Biochemist: What catches my eye on this target is a phenylalanine in a surface loop, an aromatic ring that a small protein could cover. The target is a putative restriction endonuclease domain-containing protein from Gammaproteobacteria, perhaps only one domain of it, and the binder is a 63-residue minibinder.

Target sequence: MNTESIPNPHIRFSYEDYRSLVATSDKRYELFDGDIVMVPSPTTVHQQISRNLEFLLLAHVRAGKLGTVLDAPMDVVFGAGADREVAQPDLLFVRAERRGIIGHDAIGGPPDLVVEILSPGTEARDCGYKKSLYARFGVAEYWIVDPKAQAIEVHALGTDGYEMKGRYRKGDRFASPLFPGLTLPLDEVFEAE

Starting binder sequence: MKEPTFTDLNELKAYAEENGLDISKAEIIKLFNLKEGESASVIVKDKDGKPVKITAIDPKEEQ

Predicted structure:
């Protein structure tokens, strides 16, 4: 952003500022590199996909006692001090051995999986800044679900950021090492009711 | 005096940058630390020193 010609410089919000805002507000917010952003309400299609995917993951995770699946709203806090950043992923997974990051009011570190389901108000951030944020803090896998394309991009953390492991569409199936024994059927993820 | 109204923090931030508003982060938080049906206002100055009344509204949530 270029603010050098503007009399009022760019305003930067701390984690404490974020907490103050959300204390009494009935809106949901995220905090990225000092920028507080409002989270738009999800569409019905977004909610259908989220529920379908969560059901498939949760059934497998519980059967194998692999960890914890949670959905939005839920703060995931990255970093320390006043410069902490906060995301509210649509879905997240934390392996059983990492349950210590699950706090009473927030997830206090990077989940093993984050899933974001694209919507018109969030797409640029989900594909850009949030992807880089999750890589920087060590989120092992990042899945970007595109309702319009009925597709999932699966990214896994490598040496130099995310590497795309695949792009799968309705009709495909895929597997992740996070969920041993699960082959995820995208027909069921994108099934309309 | 200009009296813009906002329900979206992102839109206020863009307006403030475009108009050079002398608005603090404390004032922004006050404007958006609202419950359903509430509103708040502050008077600030633009880049030309002219007063602007900023109003934020938290409209009733839909089911």

What surrounds that ring, and how far can we trust the picture?

Structural biologist: The ring is the target's F13. Around it lie the target's nonpolar I11, L21, Y29 and I36, and its acidic D17, D26 and D35. In the starting model, the binder's I28 and I29 cover F13, its K25 pairs with D17, and its K13 pairs with D35. Every structure and every ranking here is computed, not measured, so any of it could be wrong.

Biochemist: Begin with F32 on the binder's helix 2. What does F32->Y do?

Structural biologist: It ranks worse in the predictions, so the starting design stays the current lead. F32 only grazes the target's L21, S25 and Y29. The model gives no reliable position for Y32, so its new contacts are unknown. One possible reason is that tyrosine's hydroxyl brings polarity to a partly greasy spot.

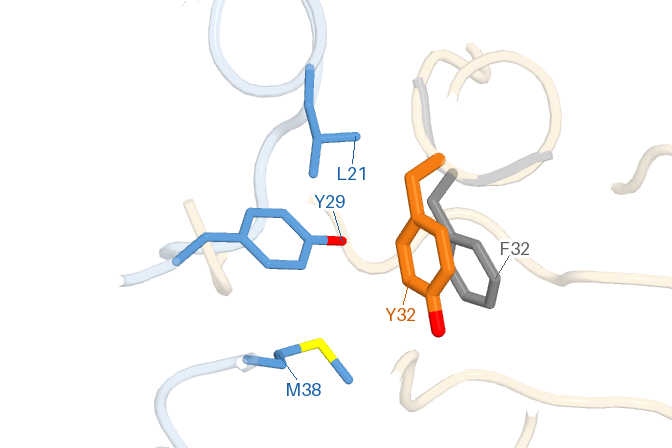
Close-up of F32->Y laid onto the earlier pose, with the old side chain gray, the new one orange and the target's L21, Y29 and M38 blue. Each close-up shows one of several predicted models, with close polar atoms joined by dashes; only those that persist from model to model count as bonds in the text.

Biochemist: Next, two edits together: D8->S in the loop before helix 1, plus I28->L on helix 2.

Structural biologist: That variant is predicted to rank about the same, and the lead is unchanged. D8 packs against the target's M38, whereas S8 hydrogen-bonds to D35 and touches V37. L28 stays on F13, as I28 did. The whole pose shifts, though: the binder's K13 loses its salt bridge with D35, while L9 gains contact with F13. Gains and losses may roughly cancel.

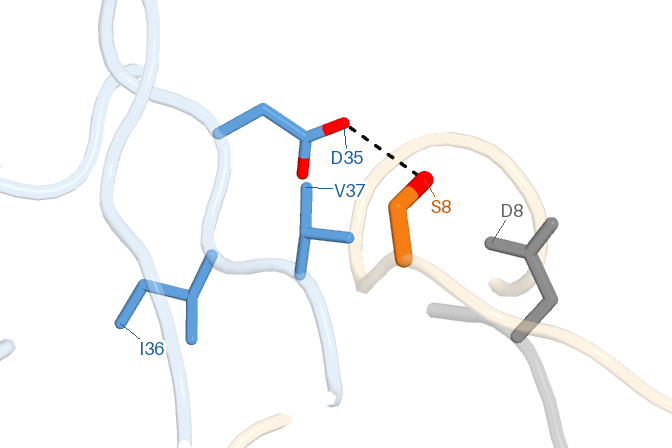
Close-up of D8->S, with the old binder laid onto the new pose and the target's D35, I36 and V37 shown.

Biochemist: Now three at once: D8->T, K25->M on helix 2, and D58->L on strand 2.

Structural biologist: This one ranks worse by prediction and is set aside. In the lead, K25 packs on F13 and D17 and forms a salt bridge with D17. D58 pairs with the target's K27 but also sits near D26, a like charge. None of the three new side chains is placed reliably. Methionine and leucine carry no charge, so both salt bridges must go, which may contribute, but the three edits can't be separated.

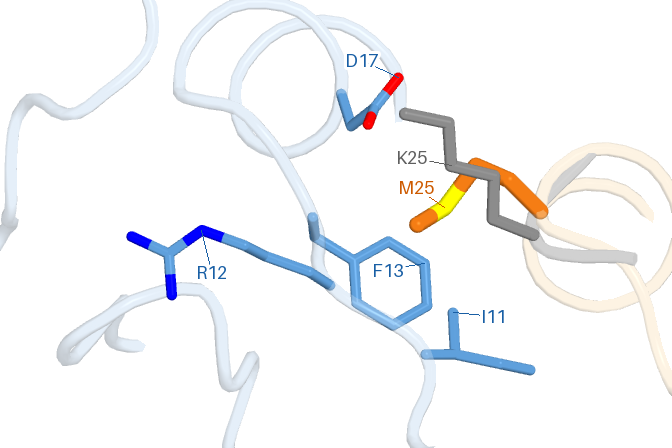
Close-up of K25->M laid onto the earlier pose, with the target's I11, R12, F13 and D17.

Biochemist: Take K35, in the loop after helix 2. How does K35->Y fare?

Structural biologist: Worse than the current lead, according to the predicted ranking, so lysine stays. K35 packs against the target's T24. Y35 has no dependable modelled position, so we can't say what replaces that contact. Perhaps a bulky, uncharged ring suits this spot less well than a slim, charged chain.

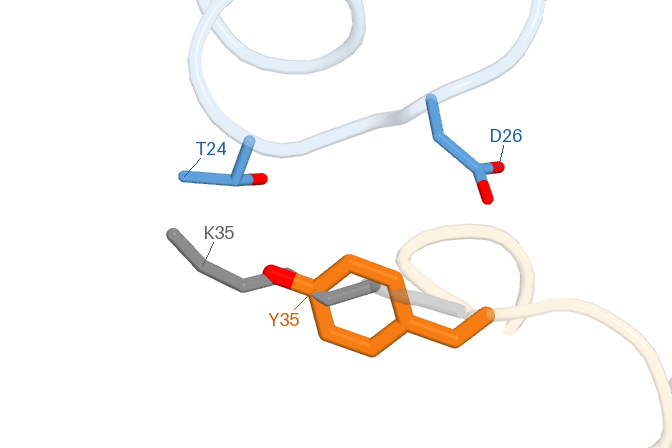
Close-up of K35->Y near the target's T24 and D26.

Biochemist: Then E11->D on helix 1 plus D58->N on strand 2?

Structural biologist: Here the prediction ranks the variant better, and both edits are carried into the current lead. Position 11 touches nothing steadily before or after. At position 58, aspartate's salt bridge with K27 and its like-charge clash with D26 give way to a hydrogen bond from N58 to D26. Removing a negative charge beside D26 plausibly helps, though E11->D came along and can't be ruled out. The binder's N10 also loses its hydrogen bond to the backbone of M38.

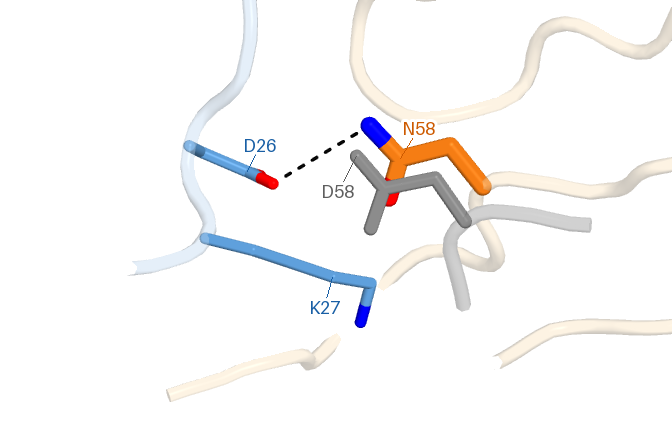
Close-up of D58->N with the target's D26 and K27.

Biochemist: With those two in place, what about N33->Q, in the loop following helix 2?

Structural biologist: It ranks better in the predictions and joins the lead. As a single edit, it gets the credit to itself. N33 hydrogen-bonds to T24 and packs on it. Q33 instead hydrogen-bonds to S20, through both that residue's backbone and its side chain, and packs on the target's L21. The likely reason is size: glutamine has the same amide on a longer chain.

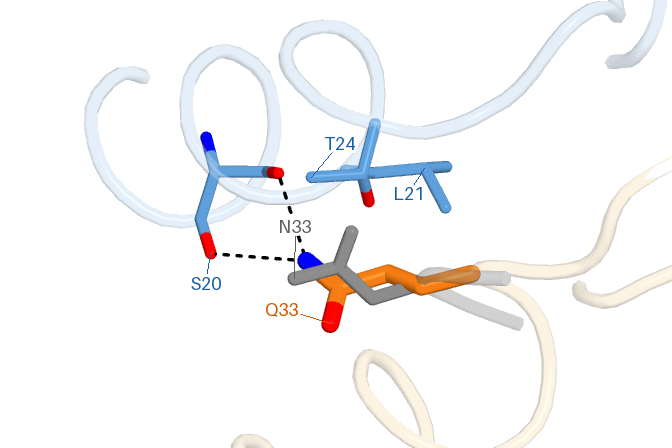
Close-up of N33->Q with the target's S20, L21 and T24.

Biochemist: Two lysines next: K13->W on helix 1 plus K25->E on helix 2.

Structural biologist: The predicted ranking is far worse, and both lysines remain. K13 makes a salt bridge with D35, hydrogen-bonds to the backbone of I11 and packs on I11 and F13. K25 makes a salt bridge with D17 and hydrogen-bonds to the backbone of R12. Neither replacement has a trustworthy position. Still, the variant gives up two positive charges facing acidic residues, and glutamate would be expected to repel D17. How the blame divides is unknown.

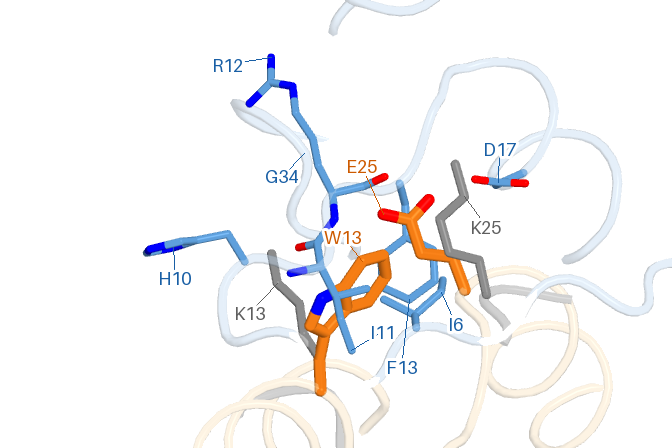
Close-up of K13->W and K25->E laid onto the earlier pose, with the target's I6, H10, I11, R12, F13, D17 and G34.

Biochemist: Stay near helix 1: L9->V plus E17->M, with L21->F in the binder's loop just after it.

Structural biologist: No real change: the variant is predicted to rank about level with the lead, which stands. V9 keeps F13 but loses I36, as might be expected of a smaller side chain. M17 still packs on P9 and I11 but gives up E17's hydrogen bond to the backbone of I11. The binder's F21 merely grazes P7, where L21 had no steady contact. Meanwhile N10 gains a hydrogen bond to the backbone of I36, which may offset some of the loss.

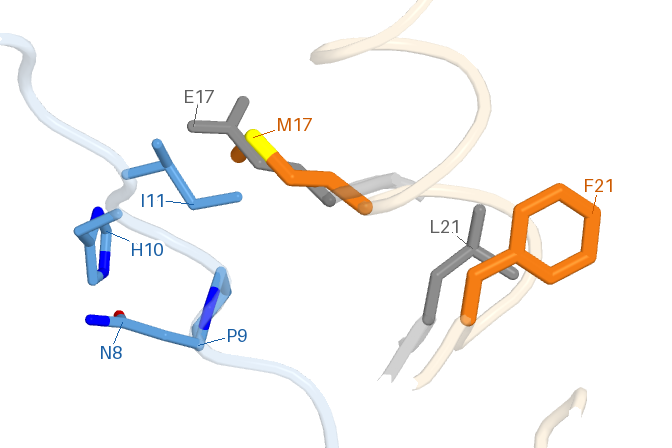
Close-up of E17->M and L21->F with the target's N8, P9, H10 and I11.

Biochemist: And E61->L, in the loop near the binder's C-terminus?

Structural biologist: That also comes out about the same in the predictions, so E61 is kept. Neither side chain has a steady contact with the target. The only recorded difference is that K13 no longer packs on F13. An edit away from the interface would be expected to matter little, and this one fits.

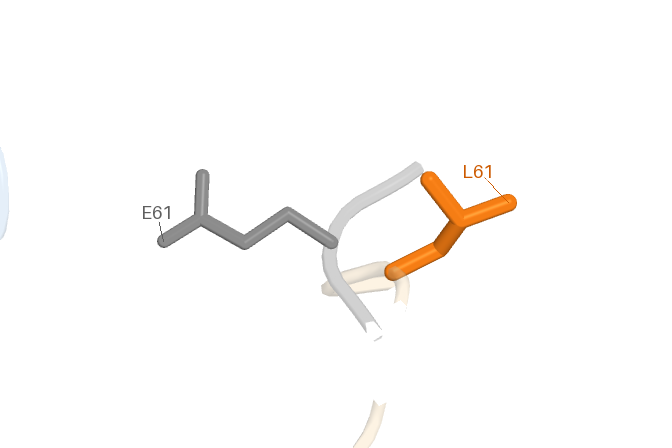
Close-up of E61->L, with the old binder laid onto the new pose and no target residue close enough to be drawn.

Biochemist: Back to helix 2 and its following loop: K25->Y plus Q33->M.

Structural biologist: Far worse, the predictions say, and the lead holds. The model can't place Y25 or M33 with confidence. What they replace is clear: K25's salt bridge with D17 and Q33's hydrogen bonds to S20. Tyrosine has no positive charge for D17, and methionine lacks glutamine's amide, so polar partners are probably left unsatisfied. The pair doesn't show which loss weighs more.

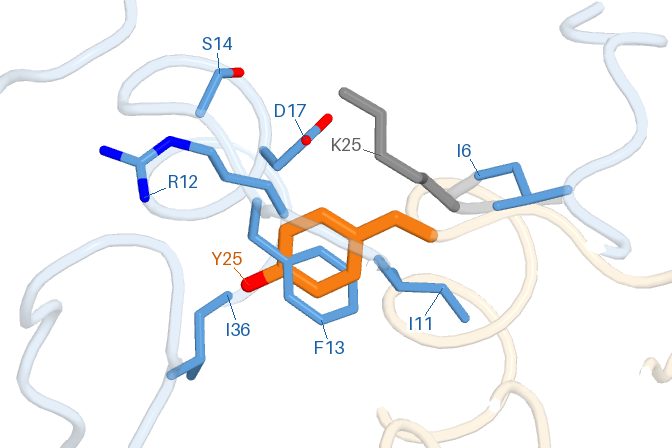
Close-up of K25->Y laid onto the earlier pose, with the target's I6, I11, R12, F13, S14, D17 and I36.

Biochemist: Another trio: T7->A in the first loop, L9->I on helix 1, and A26->E on helix 2.

Structural biologist: This variant ranks better by prediction, and all three edits enter the current lead. The contacts don't really explain it. I9 packs on F13 and I36 just as L9 did, A7 only brushes M38, and E26 has no steady contact. We can say that isoleucine is compatible with this greasy patch, but not which edit brings the gain.

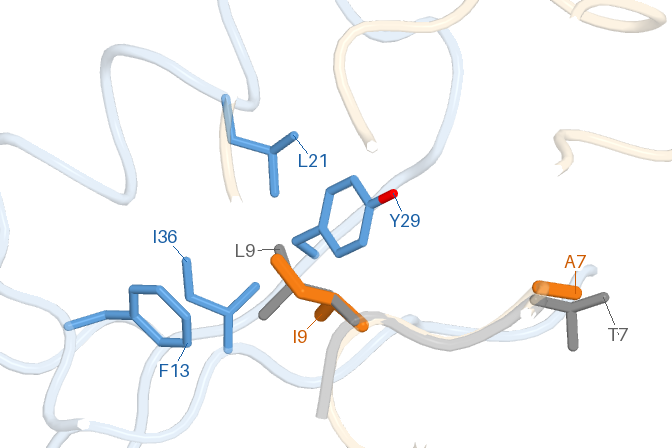
Close-up of T7->A and L9->I with the target's F13, L21, Y29 and I36.

Biochemist: On top of that, N10->S on helix 1 plus E62->S near the C-terminus?

Structural biologist: Better again in the predicted ranking, so both serines are carried forward. On paper, N10->S looks like a loss: the hydrogen bond to the backbone of I36 disappears, and S10 barely grazes that residue. Position 62 has no steady contact either way. The visible gain is at I9, which now also packs on Y29. That extra nonpolar contact may help, but the cause remains open.

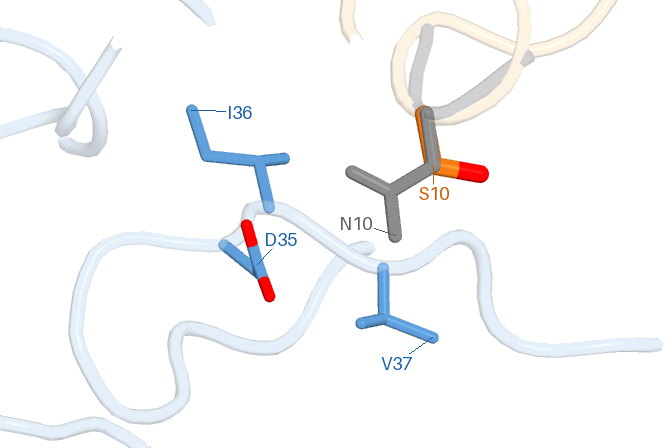
Close-up of N10->S with the target's D35, I36 and V37.

Biochemist: Return to K35, now with K35->R plus P59->L in the loop after strand 2.

Structural biologist: About even with the lead in the predictions, so neither edit is kept. K35 now hydrogen-bonds to the backbone of T24. R35 loses that bond and only skims T24 and D26. L59 makes a hydrogen bond to K27 through its own backbone, where P59 had just a glancing contact. E17 loses its packing on P9. Again, the small gains and losses may balance.

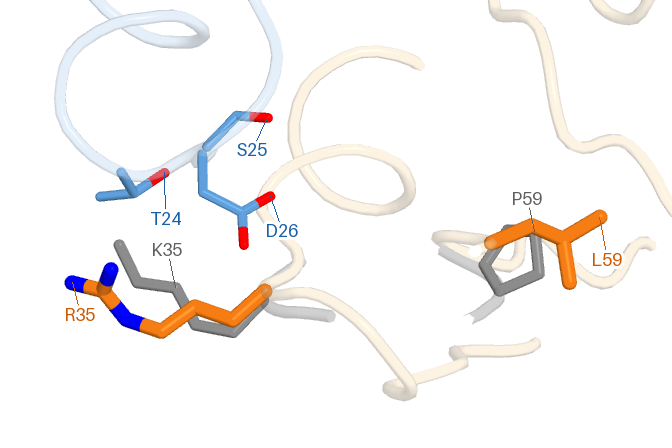
Close-up of K35->R and P59->L with the target's T24, S25 and D26.

Biochemist: Three more together: D8->T, K25->R and K35->Q.

Structural biologist: It is predicted to rank worse, and the lead is untouched. That is hard to read from the contacts. T8 still packs on M38, Q35 keeps the hydrogen bond to the backbone of T24, and R25 keeps the salt bridge with D17 and the contact with F13. R25 does stop packing on D17, and I9 trades Y29 for the target's L21. Arginine preserves the charge but not lysine's shape, which might matter. The trio leaves that unproven.

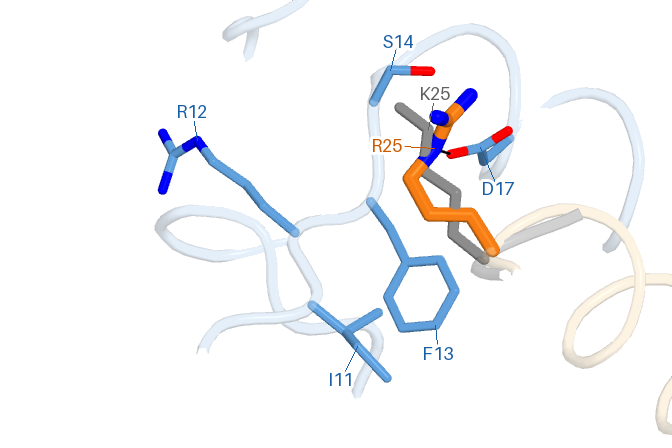
Close-up of K25->R with the target's I11, R12, F13, S14 and D17.

Biochemist: What of P4->V near the N-terminus plus I29->V on helix 2?

Structural biologist: The predictions put it about level, and the lead keeps P4 and I29. V29 packs on F13, D17 and the target's L21, exactly as I29 does, and position 4 has no steady contact in either version. One nonpolar side chain for another of similar size would be expected to change little.

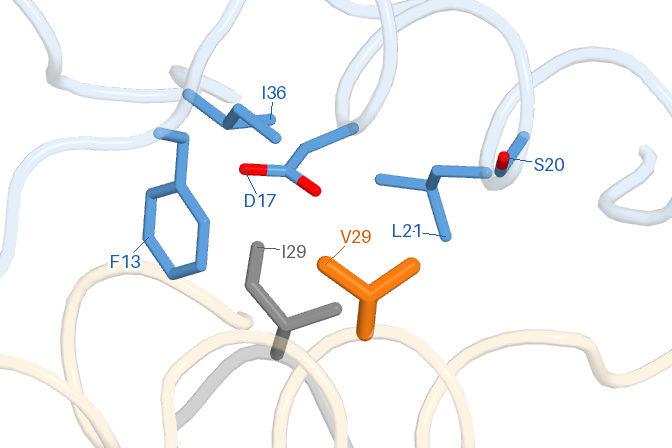
Close-up of I29->V with the target's F13, D17, S20, L21 and I36.

Biochemist: And D8->L plus S62->E?

Structural biologist: Again there is no clear difference in predicted rank, so D8 and S62 stay. L8 packs on M38 as D8 does, and E62 touches nothing steadily. I9 loses Y29. A nonpolar leucine seems acceptable beside M38, but it offers no visible advantage.

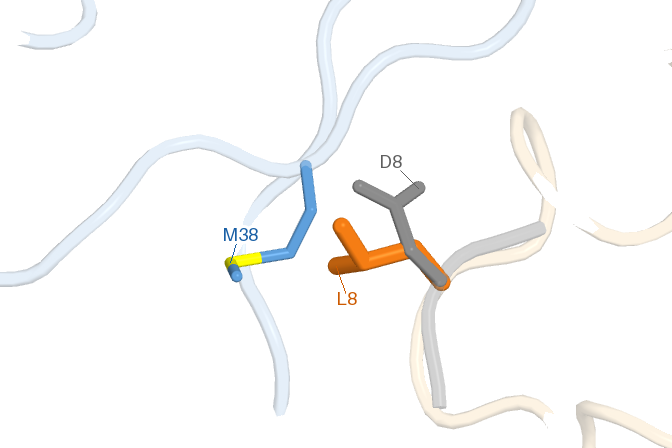
Close-up of D8->L with the target's M38.

Biochemist: Finally, K25->P plus I28->L, both on helix 2.

Structural biologist: Far worse in the predictions, and the lead stands. P25 packs on I11 and F13, and so does L28, so greasy contact is plentiful. What vanishes is K25's salt bridge with D17, since proline has no charge to offer. I9 also loses Y29. The missing charge is a reasonable suspect, although the two edits came together.

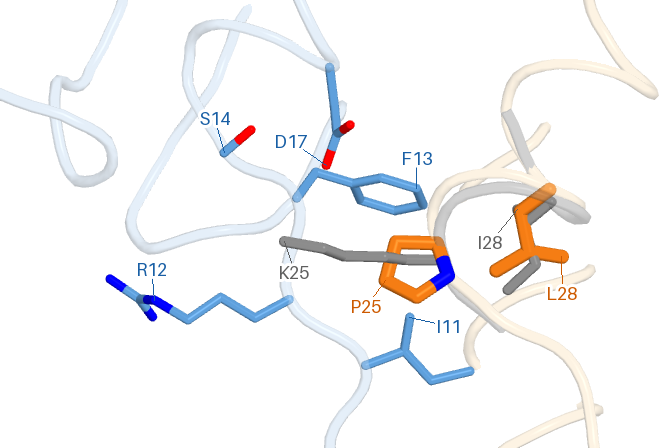
Close-up of K25->P and I28->L with the target's I11, R12, F13, S14 and D17.

Biochemist: So where does the lead end up?

Structural biologist: The overall best is the lead formed when N10->S and E62->S joined. It carries T7->A, L9->I, N10->S, E11->D, A26->E, N33->Q, D58->N and E62->S, and it is predicted to rank far better than the start, with a confidently modelled interface.

Final binder sequence: MKEPTFADISDLKAYAEENGLDISKEEIIKLFQLKEGESASVIVKDKDGKPVKITAINPKESQ

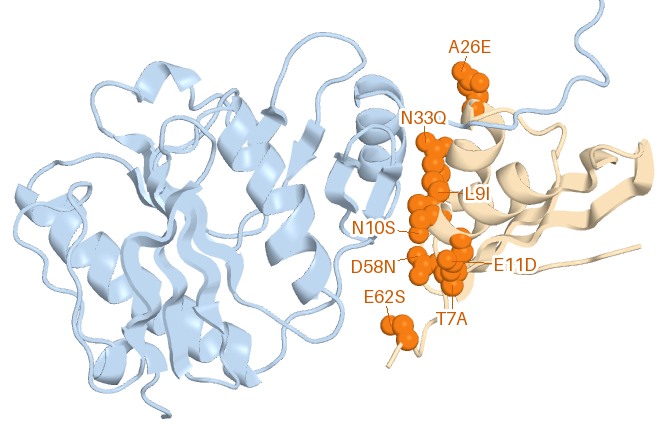
The whole final complex, with the target pale blue, the binder pale orange and the side chains that differ from the start as orange spheres.

Biochemist: What, then, does this target want from a binder?

Structural biologist: The predictions favor nonpolar side chains around F13. Positions 9, 28 and 29 do that work, and the modest swaps among isoleucine, leucine and valine there kept contact with F13. Beside that patch, they favor lysine at 25, facing D17. Methionine, glutamate, tyrosine, proline and even arginine all appear in variants that rank worse or far worse, though always with other edits. K13, facing D35, looks useful too, but its only replacement was tested alongside K25->E.

At 33, a side chain with glutamine's reach and amide is the best-supported choice, because N33->Q was tested alone. At 58, neutral, polar asparagine suits D26, with the caveat that E11->D came with it. Lysine at 35 seems safe: tyrosine ranks worse alone, while arginine is about even in a pair. F32 is also best left as phenylalanine.

Position 8 looks more forgiving, since serine and leucine each appear in variants that hold level, and threonine only in mixed variants that rank worse. Positions 4 and 61 seem to matter little. The main things to avoid are losing the positive charge opposite D17 and placing new negative charge against the target's acidic residues. E26, which ends up near D17 in the final model, is a reminder that this is a leaning, not a law.